A nanobody against a Prochlorococcus nucleotidyl transferase

The starting design is a 115-residue nanobody, modelled with all three CDR loops resting against a putative sugar-phosphate nucleotidyl transferase from Prochlorococcus marinus.

Target: MKNEYKALLLSAGLGTRLRPLTNDIPKCLVEINNKPILHMWLDKLQNLEINSVLINTHYLANKVYESIQRWNSKNLKVYTIYEKELIGTAGTLINNLSFFKGSKGLILHADNVTDDDLKELIKAHKNRPSKALITMLTFETENPEQCGVIELDNNNLVKGFYEKISNPPTKLANGAIYAFDEDFIEYLSNFNLEHGDISLDIIPKINGRIFTYKTNSNFIDIGTHTNLKKARELWK

Starting nanobody: QVQLQESGGGLVQPGGSLRLSCAASGSDIPIETMGWYRQPPGKQREWVATIKLYGRPKYADSVKGRFAISRDNAKNTVYLQMNDLKPEDTAVYYCNAKQFDHESWGQGTQVTVSS

The two are predicted to dock like this:
């Protein structure tokens, strides 16, 4: 349904592992098949008929603003918030809860690439068990030691979460794409957190209340030159 | 375009109290951060207090324990209760609203603490 969802697109990363490429380009503007990753996400949100998106900026923020201006918007409203200091993904979310007031929400990271159109994630969220507060997109990884891996109960709810450990119990990884309703915003309104990461400071506190949708689409975290090369080969 | 209207300033003796109000209008999205700044005579504008929509008040050290910021989200109004006022609190007090990359200011209201 049009106007049901708003999105937070997390875009402020320094991209240090992609240097020297990211010396002059923020990570979210790295290109796959001649298209900035940021534009790939904006196209996806527009095709979902998302109401509006909030994009946080930090590193090389003026280049991000110029890139947004060149993106061919139709009905998606794009808002930006400059962050003078890096406050982490949870810090950005908690400092901007008003954006989601009266709305359902998506959280996305502009350092990942996928050809999942997110329609099945939204459907899964609508059909979630009643105790589920959010729905997480998951993917199968060949490198679970480099990921936040999850264990599921019999109802596809997260019962365990393990960030980058040496002997992970599964190959099922957190894709860091989350769907939620306003009750999650109400829950978060009680947090006193100025800095933090969603995967470290929020996810563990809602264990047992996270429903999951496993994508069968391609999903790549482009945090390294190796993964960027893999993504560029895959989406030629 | 957020528009801000302050009220409640005036002349008060040291040790007295005033309550400032600031009503916000013109925003389709709830305002995340509202606050108060002040400009003492001959000085630059300085931060006094802020409060987020879902948040906890924050204060400058010079006013902690004497000033209290609060907001009424239904009326889009922020308040500053100022107790135990001192001559150094004399300033024009400005309401401030931050909404993403946009910042809005009120016209200011004069507070004068004088014996």
């Amino acid at each position: 349904m049009k106007n049901e969802y708003k999105a937070l697109l997390l875009s402020a990363g320094l991209g240090t592992r992609l240097r020297p490429l990211t010396n002059d380009i923020p990570k979210c503007l790295v290109e796959i098949n001649n298209k900035p990753i940021l534009h790939m996400w904006l196209d996806k949100l527009q095709n979902l008929e998302i109401n509006s998106v909030l994009i946080n900026t930090h590193y090389l923020a003026n280049k991000v603003y110029e890139s947004i201006q060149r993106w061919n918007s139709k009905n998606l409203k794009v808002y930006t918030i400059y962050e003078k200091e890096l406050i982490g993904t949870a810090g950005t979310l908690i400092n901007n809860l008003s954006f989601f007031k009266g709305s359902k929400g998506l959280i996305l990271h502009a350092d990942n690439v996928t050809d999942d159109d997110l329609k099945e994630l939204i459907k899964a969220h609508k059909n979630r068990p009643s105790k589920a507060l959010i729905t997480m997109l998951t993917f199968e990884t060949e490198n679970p030691e480099q990921c936040g891996v999850i264990e599921l109960d019999n109802n596809n709810l997260v019962k365990g979460f393990y960030e980058k450990i040496s002997n992970p119990p599964t190959k099922l990884a957190n894709g860091a794409i989350y769907a939620f309703d306003e009750d999650f915003i109400e829950y978060l309104s009680n947090f006193n957190l100025e800095h933090g990461d969603i995967s470290l400071d929020i996810i563990p506190k809602i264990n047992g209340r996270i429903f999951t949708y496993k994508t069968n689409s391609n999903f790549i975290d482009i945090g390294t030159h190796t993964n960027l090369k893999k993504a560029r080969e895959l989406w030629k | 375009q957020v528009q801000l209207q302050e009220s409640g300033g005036g002349l008060v003796q040291p040790g007295g109290s005033l309550r400032l109000s600031c009503a916000a209008s013109g925003s389709d999205i709830p305002i995340e951060t509202m606050g108060w700044y002040r400009q003492p005579p001959g000085k630059q504008r300085e931060w006094v207090a802020t409060i987020k929509l879902y948040g906890r008040p924050k204060y400058a050290d010079s006013v902690k324990g004497r000033f209290a910021i609060s907001r009424d989200n239904a009326k889009n109004t922020v308040y500053l209760q100022m107790n135990d006022l001192k001559p150094e609190d004399t300033a024009v007090y400005y309401c401030n609203a931050k909404q993403f990359d946009h910042e809005s200011w009120g016209q200011g209201t004069q507070v004068t603490v004088s014996s």

Residues are numbered sequentially along each chain, without an antibody numbering scheme. Every structure and outcome here comes from computation, and nothing has been measured at the bench.

In CDR1, the binder's Pro30 lies against target Lys101, while Glu32 meets a helical stretch at Asn95, Asn96 and Ser98 and hydrogen bonds to the last of these. In CDR2, Lys52 hydrogen bonds to target Asn95, Leu53 touches Ser98, Tyr54 covers Leu97, Ile185 and Ser189, and Lys58 forms a salt bridge with Glu194. CDR3 reaches the target's strands, with Phe100 against Leu54, Tyr79 and nearby Phe99, and Asp101 hydrogen bonding along the run from Thr80 to Tyr82. Each variant mutates the best design so far, called the incumbent, and is compared with it.

1. With Phe100 to Leu and His102 to Phe, both in CDR3, binding would probably improve. Leu100 keeps the contacts with target Leu54 and Tyr79 and trades Phe99 for Ile81, so a branched aliphatic side chain may suit this hydrophobic patch. Position 102 has no lasting contact before or after. Elsewhere, the binder's Pro30 picks up target Ser98 and Leu53 picks up Lys101, while Glu32 and Lys52 let go of Asn95 and the Lys58 salt bridge disappears. Neither mutation can take the credit alone, and both are carried forward.

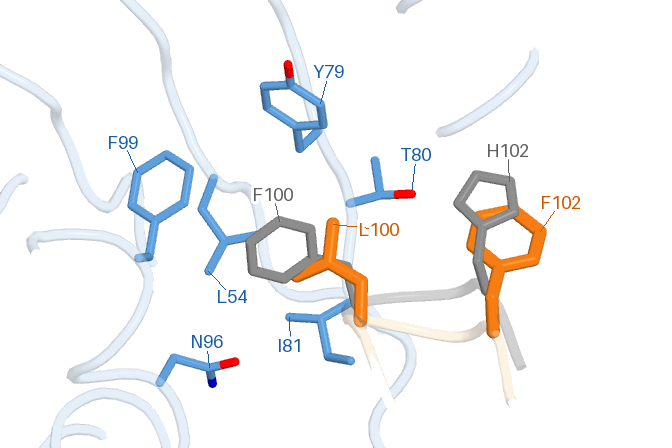
Phe100 to Leu and His102 to Phe near target Leu54, Tyr79, Ile81 and Phe99, with old side chains in gray, new ones in orange and target residues in blue. The close-ups each come from a single predicted structure, whose polar contacts are dashed; the description keeps to bonds found in a majority of the models.

2. Carrying Leu53 to Phe in CDR2, the nanobody is probably a stronger binder than the incumbent. The ring touches the same target residues as the leucine, Ser98 and Lys101, but its broader face may lie better against the lysine's hydrocarbon stem. The binder's Lys52 regains its hydrogen bond to target Asn95, while Glu32 packs less closely on Ser98. Phe53 joins the incumbent.

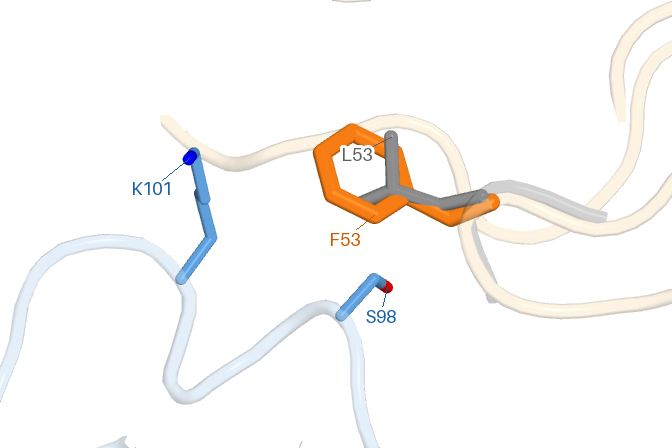
Leu53 to Phe beside target Ser98 and Lys101.

3. As for Phe53 to Leu with Asp101 to Ser, the model has this variant binding far more loosely. The return to leucine undoes the previous mutation, and the Lys52 hydrogen bond goes again. Ser101 still bonds to the backbone of target Tyr82 but lacks the aspartate's packing against Ile81 and Tyr82. The drop is larger than the gain Phe53 brought, which suggests that the shorter, uncharged serine adds a cost of its own. Neither mutation is kept.

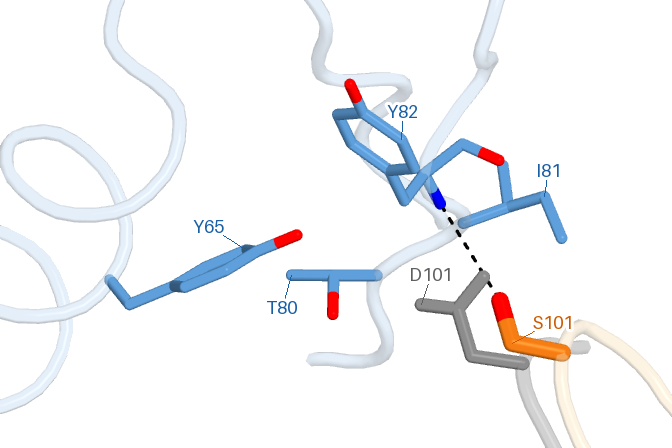
Asp101 to Ser beside target Thr80, Ile81 and Tyr82.

4. Following Ile29 to Thr and Asp101 to Trp, predicted affinity falls sharply. In the incumbent, Ile29 of CDR1 leans on target Tyr79, and Asp101 fits against Ile81 and Tyr82. The variant cannot be placed reliably on the target, so there are no new contacts to read. A bulky indole may not fit where the aspartate sits, and threonine makes a hydrophobic contact more polar, but the two effects cannot be separated.

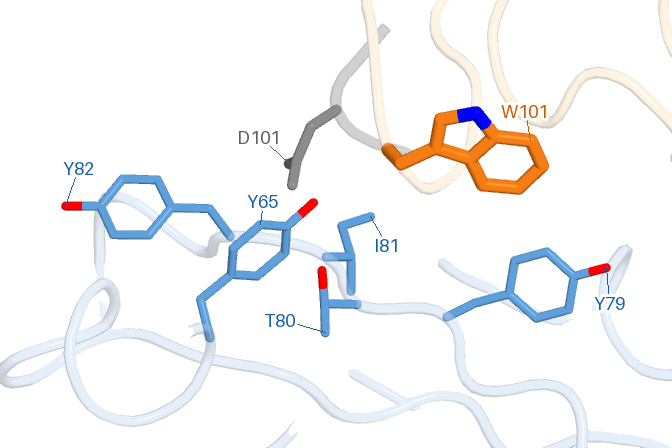
Asp101 to Trp, with target Tyr65 and Tyr79 through Tyr82.

5. With Ile29 to Val alone, binding would probably be unchanged. Valine is one carbon smaller, still branched and nonpolar, and still reaches target Tyr79. That extra carbon appears to matter little. With no gain, the incumbent keeps Ile29.

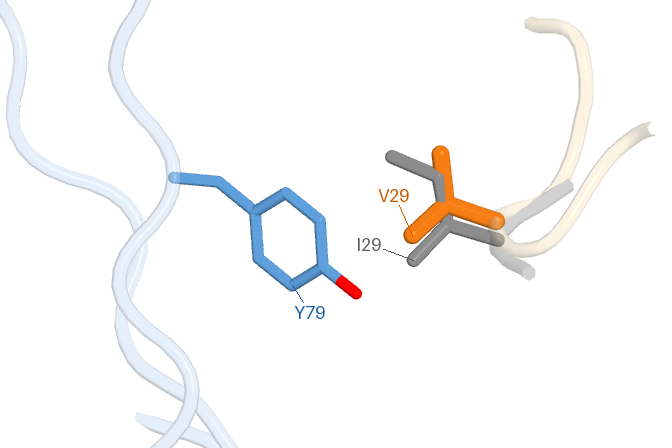
Ile29 to Val next to target Tyr79.

6. Carrying Tyr54 to Glu, the nanobody is probably a much weaker binder. The CDR2 tyrosine covers target Leu97, Ile185 and Ser189, and with glutamate the model finds no convincing arrangement of the complex. A likely reason is that a negative charge is unwelcome on this largely nonpolar patch, especially with target Glu182 and Glu186 nearby. Tyr54 stays.

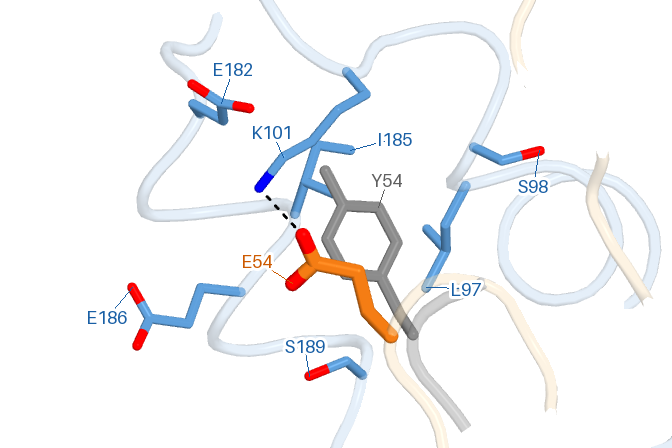
Tyr54 to Glu among target Leu97, Glu182, Ile185, Glu186 and Ser189.

7. For Lys52 to His with Tyr54 to Phe, the prediction is much looser binding. Phe54 retains the tyrosine's contacts and adds target Ser98. His52, shorter than lysine, loses the hydrogen bond to target Asn95 and finds no replacement, and the binder's Glu32 loses its hydrogen bonds to Ser98. The weakened polar network along this helix is a plausible cause, though either mutation could be responsible. Both are dropped.

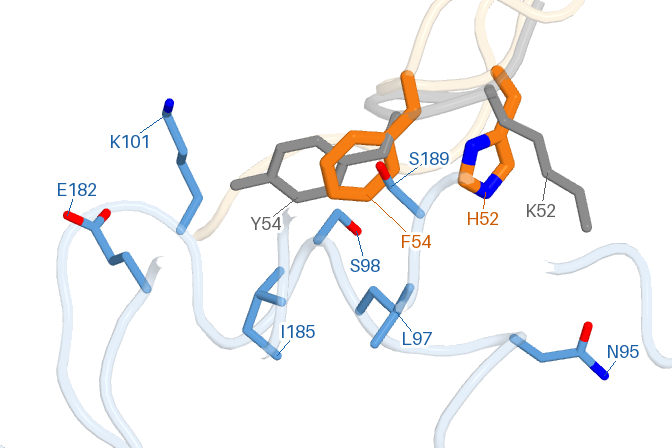
Lys52 to His and Tyr54 to Phe, with target Asn95, Leu97, Ser98, Ile185 and Ser189.

8. Computed affinity after Glu32 to Asp holds at about the incumbent's level. The shorter acid still hydrogen bonds to the side chain of target Ser98, but it gives up the bond to that residue's backbone and a contact with Asn95. The binder's Lys52 also loses Asn95. Those interactions seem dispensable here, perhaps because the link to Ser98 survives. The incumbent retains Glu32.

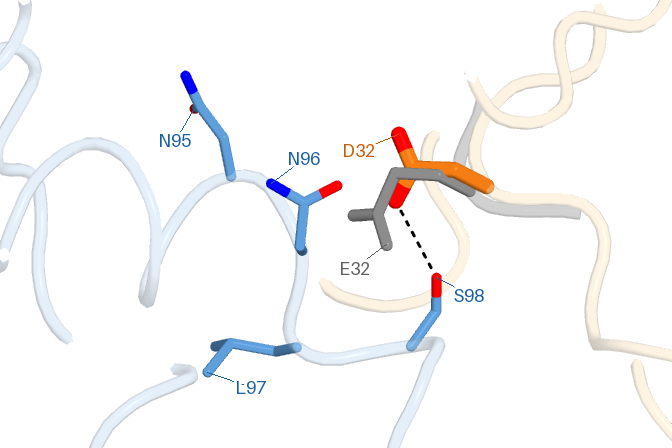
Glu32 to Asp beside target Asn95, Asn96, Leu97 and Ser98.

9. If Tyr54 to Phe and Asp101 to Tyr were made together, binding would probably be badly compromised. No trustworthy bound structure emerges. The first mutation removes only a hydroxyl, while the second puts a large ring where a small acid meets the backbone of target Tyr82. Chemistry makes the second more suspect, but Phe54 has now appeared in two poor variants and cannot be cleared. The incumbent stands.

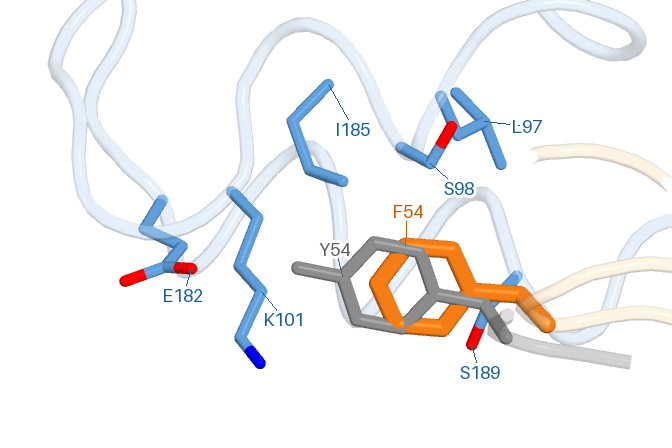
Tyr54 to Phe near target Leu97, Ile185 and Ser189.

10. Carrying Tyr54 to Ala, the nanobody probably binds about as well as the incumbent. Alanine touches only target Ser189, giving up Leu97 and Ile185. Other binder residues make new contacts: Phe53 reaches Leu97, Glu32 hydrogen bonds to the Leu97 backbone, and framework Asn73 uses its backbone to bond to target Lys101. These may make up for the missing ring. Losing the ring therefore seems insufficient to explain the glutamate result, which points further toward charge. Alanine offers no gain and is not adopted.

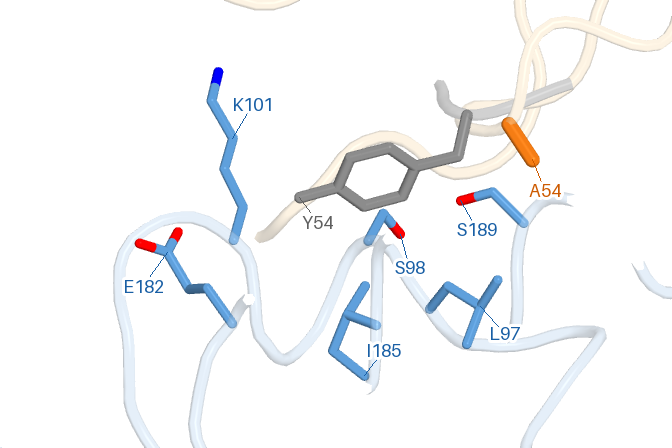
Tyr54 to Ala near target Leu97, Ser98, Lys101, Ile185 and Ser189.

11. As for Phe53 to Tyr with Asp101 to Phe, the variant is expected to bind far more loosely. The model cannot settle on a binding position, leaving the fate of the old contacts unknown. Tyr53 adds a hydroxyl to the ring that faced target Ser98 and Lys101, and Phe101 replaces the aspartate with a side chain that cannot hydrogen bond. An aromatic residue at binder position 101 again accompanies a large loss, again with a second mutation present. Neither is retained.

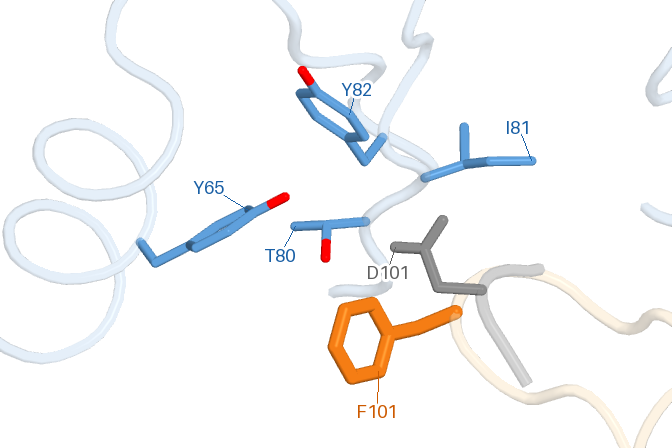
Asp101 to Phe beside target Tyr65, Thr80, Ile81 and Tyr82.

12. Predicted affinity following Asp28 to Leu is essentially maintained. This CDR1 position only grazes target Tyr79, whether it holds an acid or a hydrophobic side chain. It is probably too peripheral for the difference to count, and Asp28 remains.

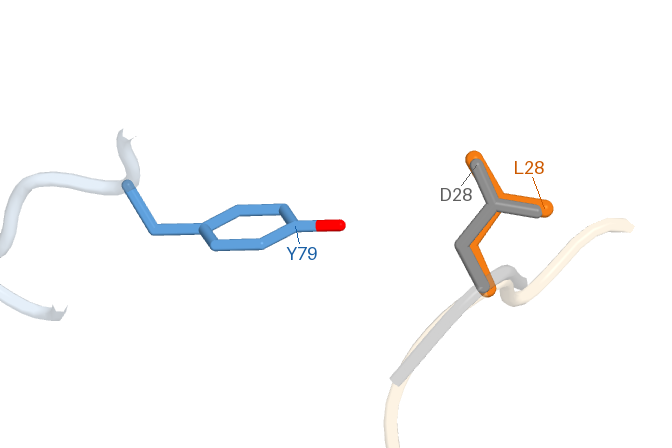
Asp28 to Leu near target Tyr79.

13. With Gln99 to Val in CDR3, binding would probably improve. Neither side chain makes a persistent contact with the target, so the contacts do not explain the gain. Valine favors an extended backbone and might steady the loop that presents Leu100 and Asp101, but that is conjecture. Val99 enters the incumbent.

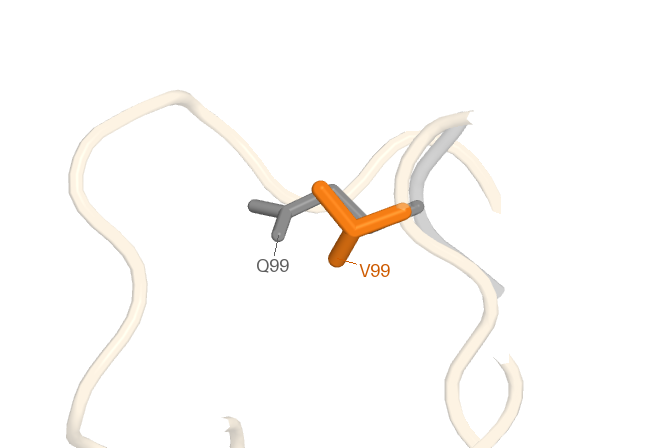
Gln99 to Val, with no target residue close enough to be drawn.

14. Carrying Tyr54 to Thr and Asp101 to Trp, the nanobody is probably a far weaker binder. Once more there is no dependable model of the complex. Threonine removes the ring from target Leu97 and Ile185, although alanine did so without apparent harm. Trp101 has now accompanied the same collapse with two different partners, making it the likelier cause without isolating it. Both mutations are discarded.

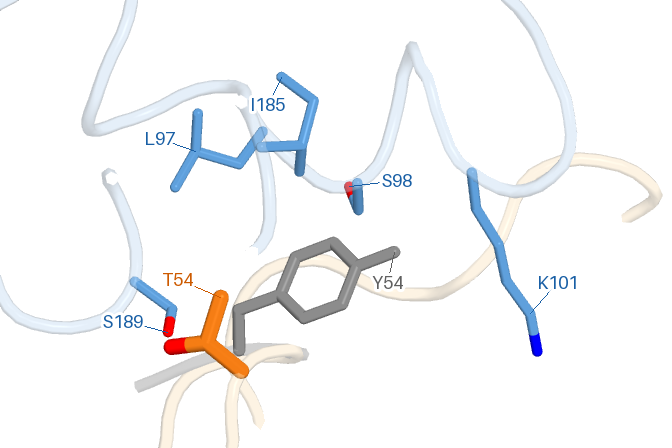
Tyr54 to Thr near target Leu97, Ile185 and Ser189.

15. For Tyr54 to Trp, the prediction is looser binding than the incumbent's. Tryptophan touches the same target residues, Leu97, Ile185 and Ser189, so the contacts offer no clear reason. The larger ring system may simply sit less comfortably on this patch. Tyr54 is kept.

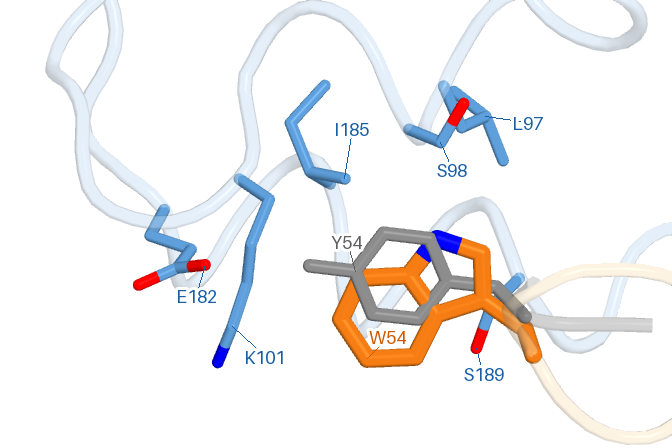
Tyr54 to Trp against target Leu97, Ile185 and Ser189.

The best design overall is variant 13, which combines Leu53 to Phe, Gln99 to Val, Phe100 to Leu and His102 to Phe. It is predicted to bind far better than the starting nanobody, and its interface is modelled with confidence.

Final nanobody: QVQLQESGGGLVQPGGSLRLSCAASGSDIPIETMGWYRQPPGKQREWVATIKFYGRPKYADSVKGRFAISRDNAKNTVYLQMNDLKPEDTAVYYCNAKVLDFESWGQGTQVTVSS

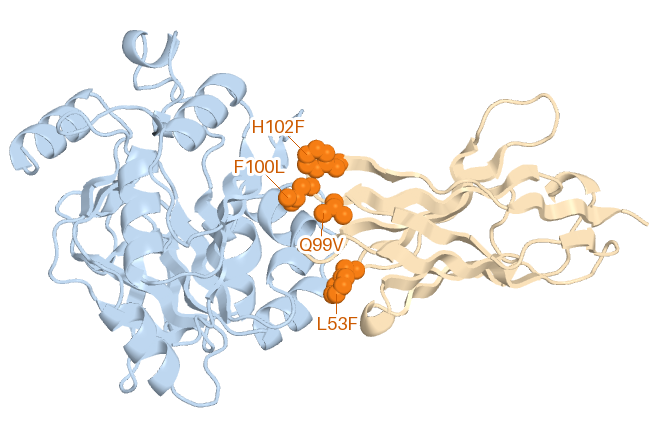
The whole final complex, with the target in pale blue, the binder in pale orange and the side chains that differ from the start as orange spheres.

Along the target's strands, the predictions favor hydrophobic packing next to a small polar anchor. The binder's Leu100 lies on target Leu54, Tyr79 and Ile81, either Ile or Val at position 29 covers Tyr79, and Asp101 bonds to the Tyr82 backbone. Keep that aspartate: every variant replacing it, whether with serine or an aromatic, is predicted to be far worse, though each has a second mutation. Val99 is favored without touching the target, and Phe102 is supported only in combination with Leu100.

On the helical side, the predictions favor Phe at binder position 53, which lies with Pro30 against target Ser98 and Lys101. Either Glu or Asp at position 32 can hydrogen bond to Ser98. Lys52 is the cautious choice opposite Asn95, although its hydrogen bond is not always needed. At binder position 54, facing Leu97, Ile185 and Ser189, Tyr and Ala fare about equally, while the extra bulk of Trp and especially the negative charge of Glu are best avoided.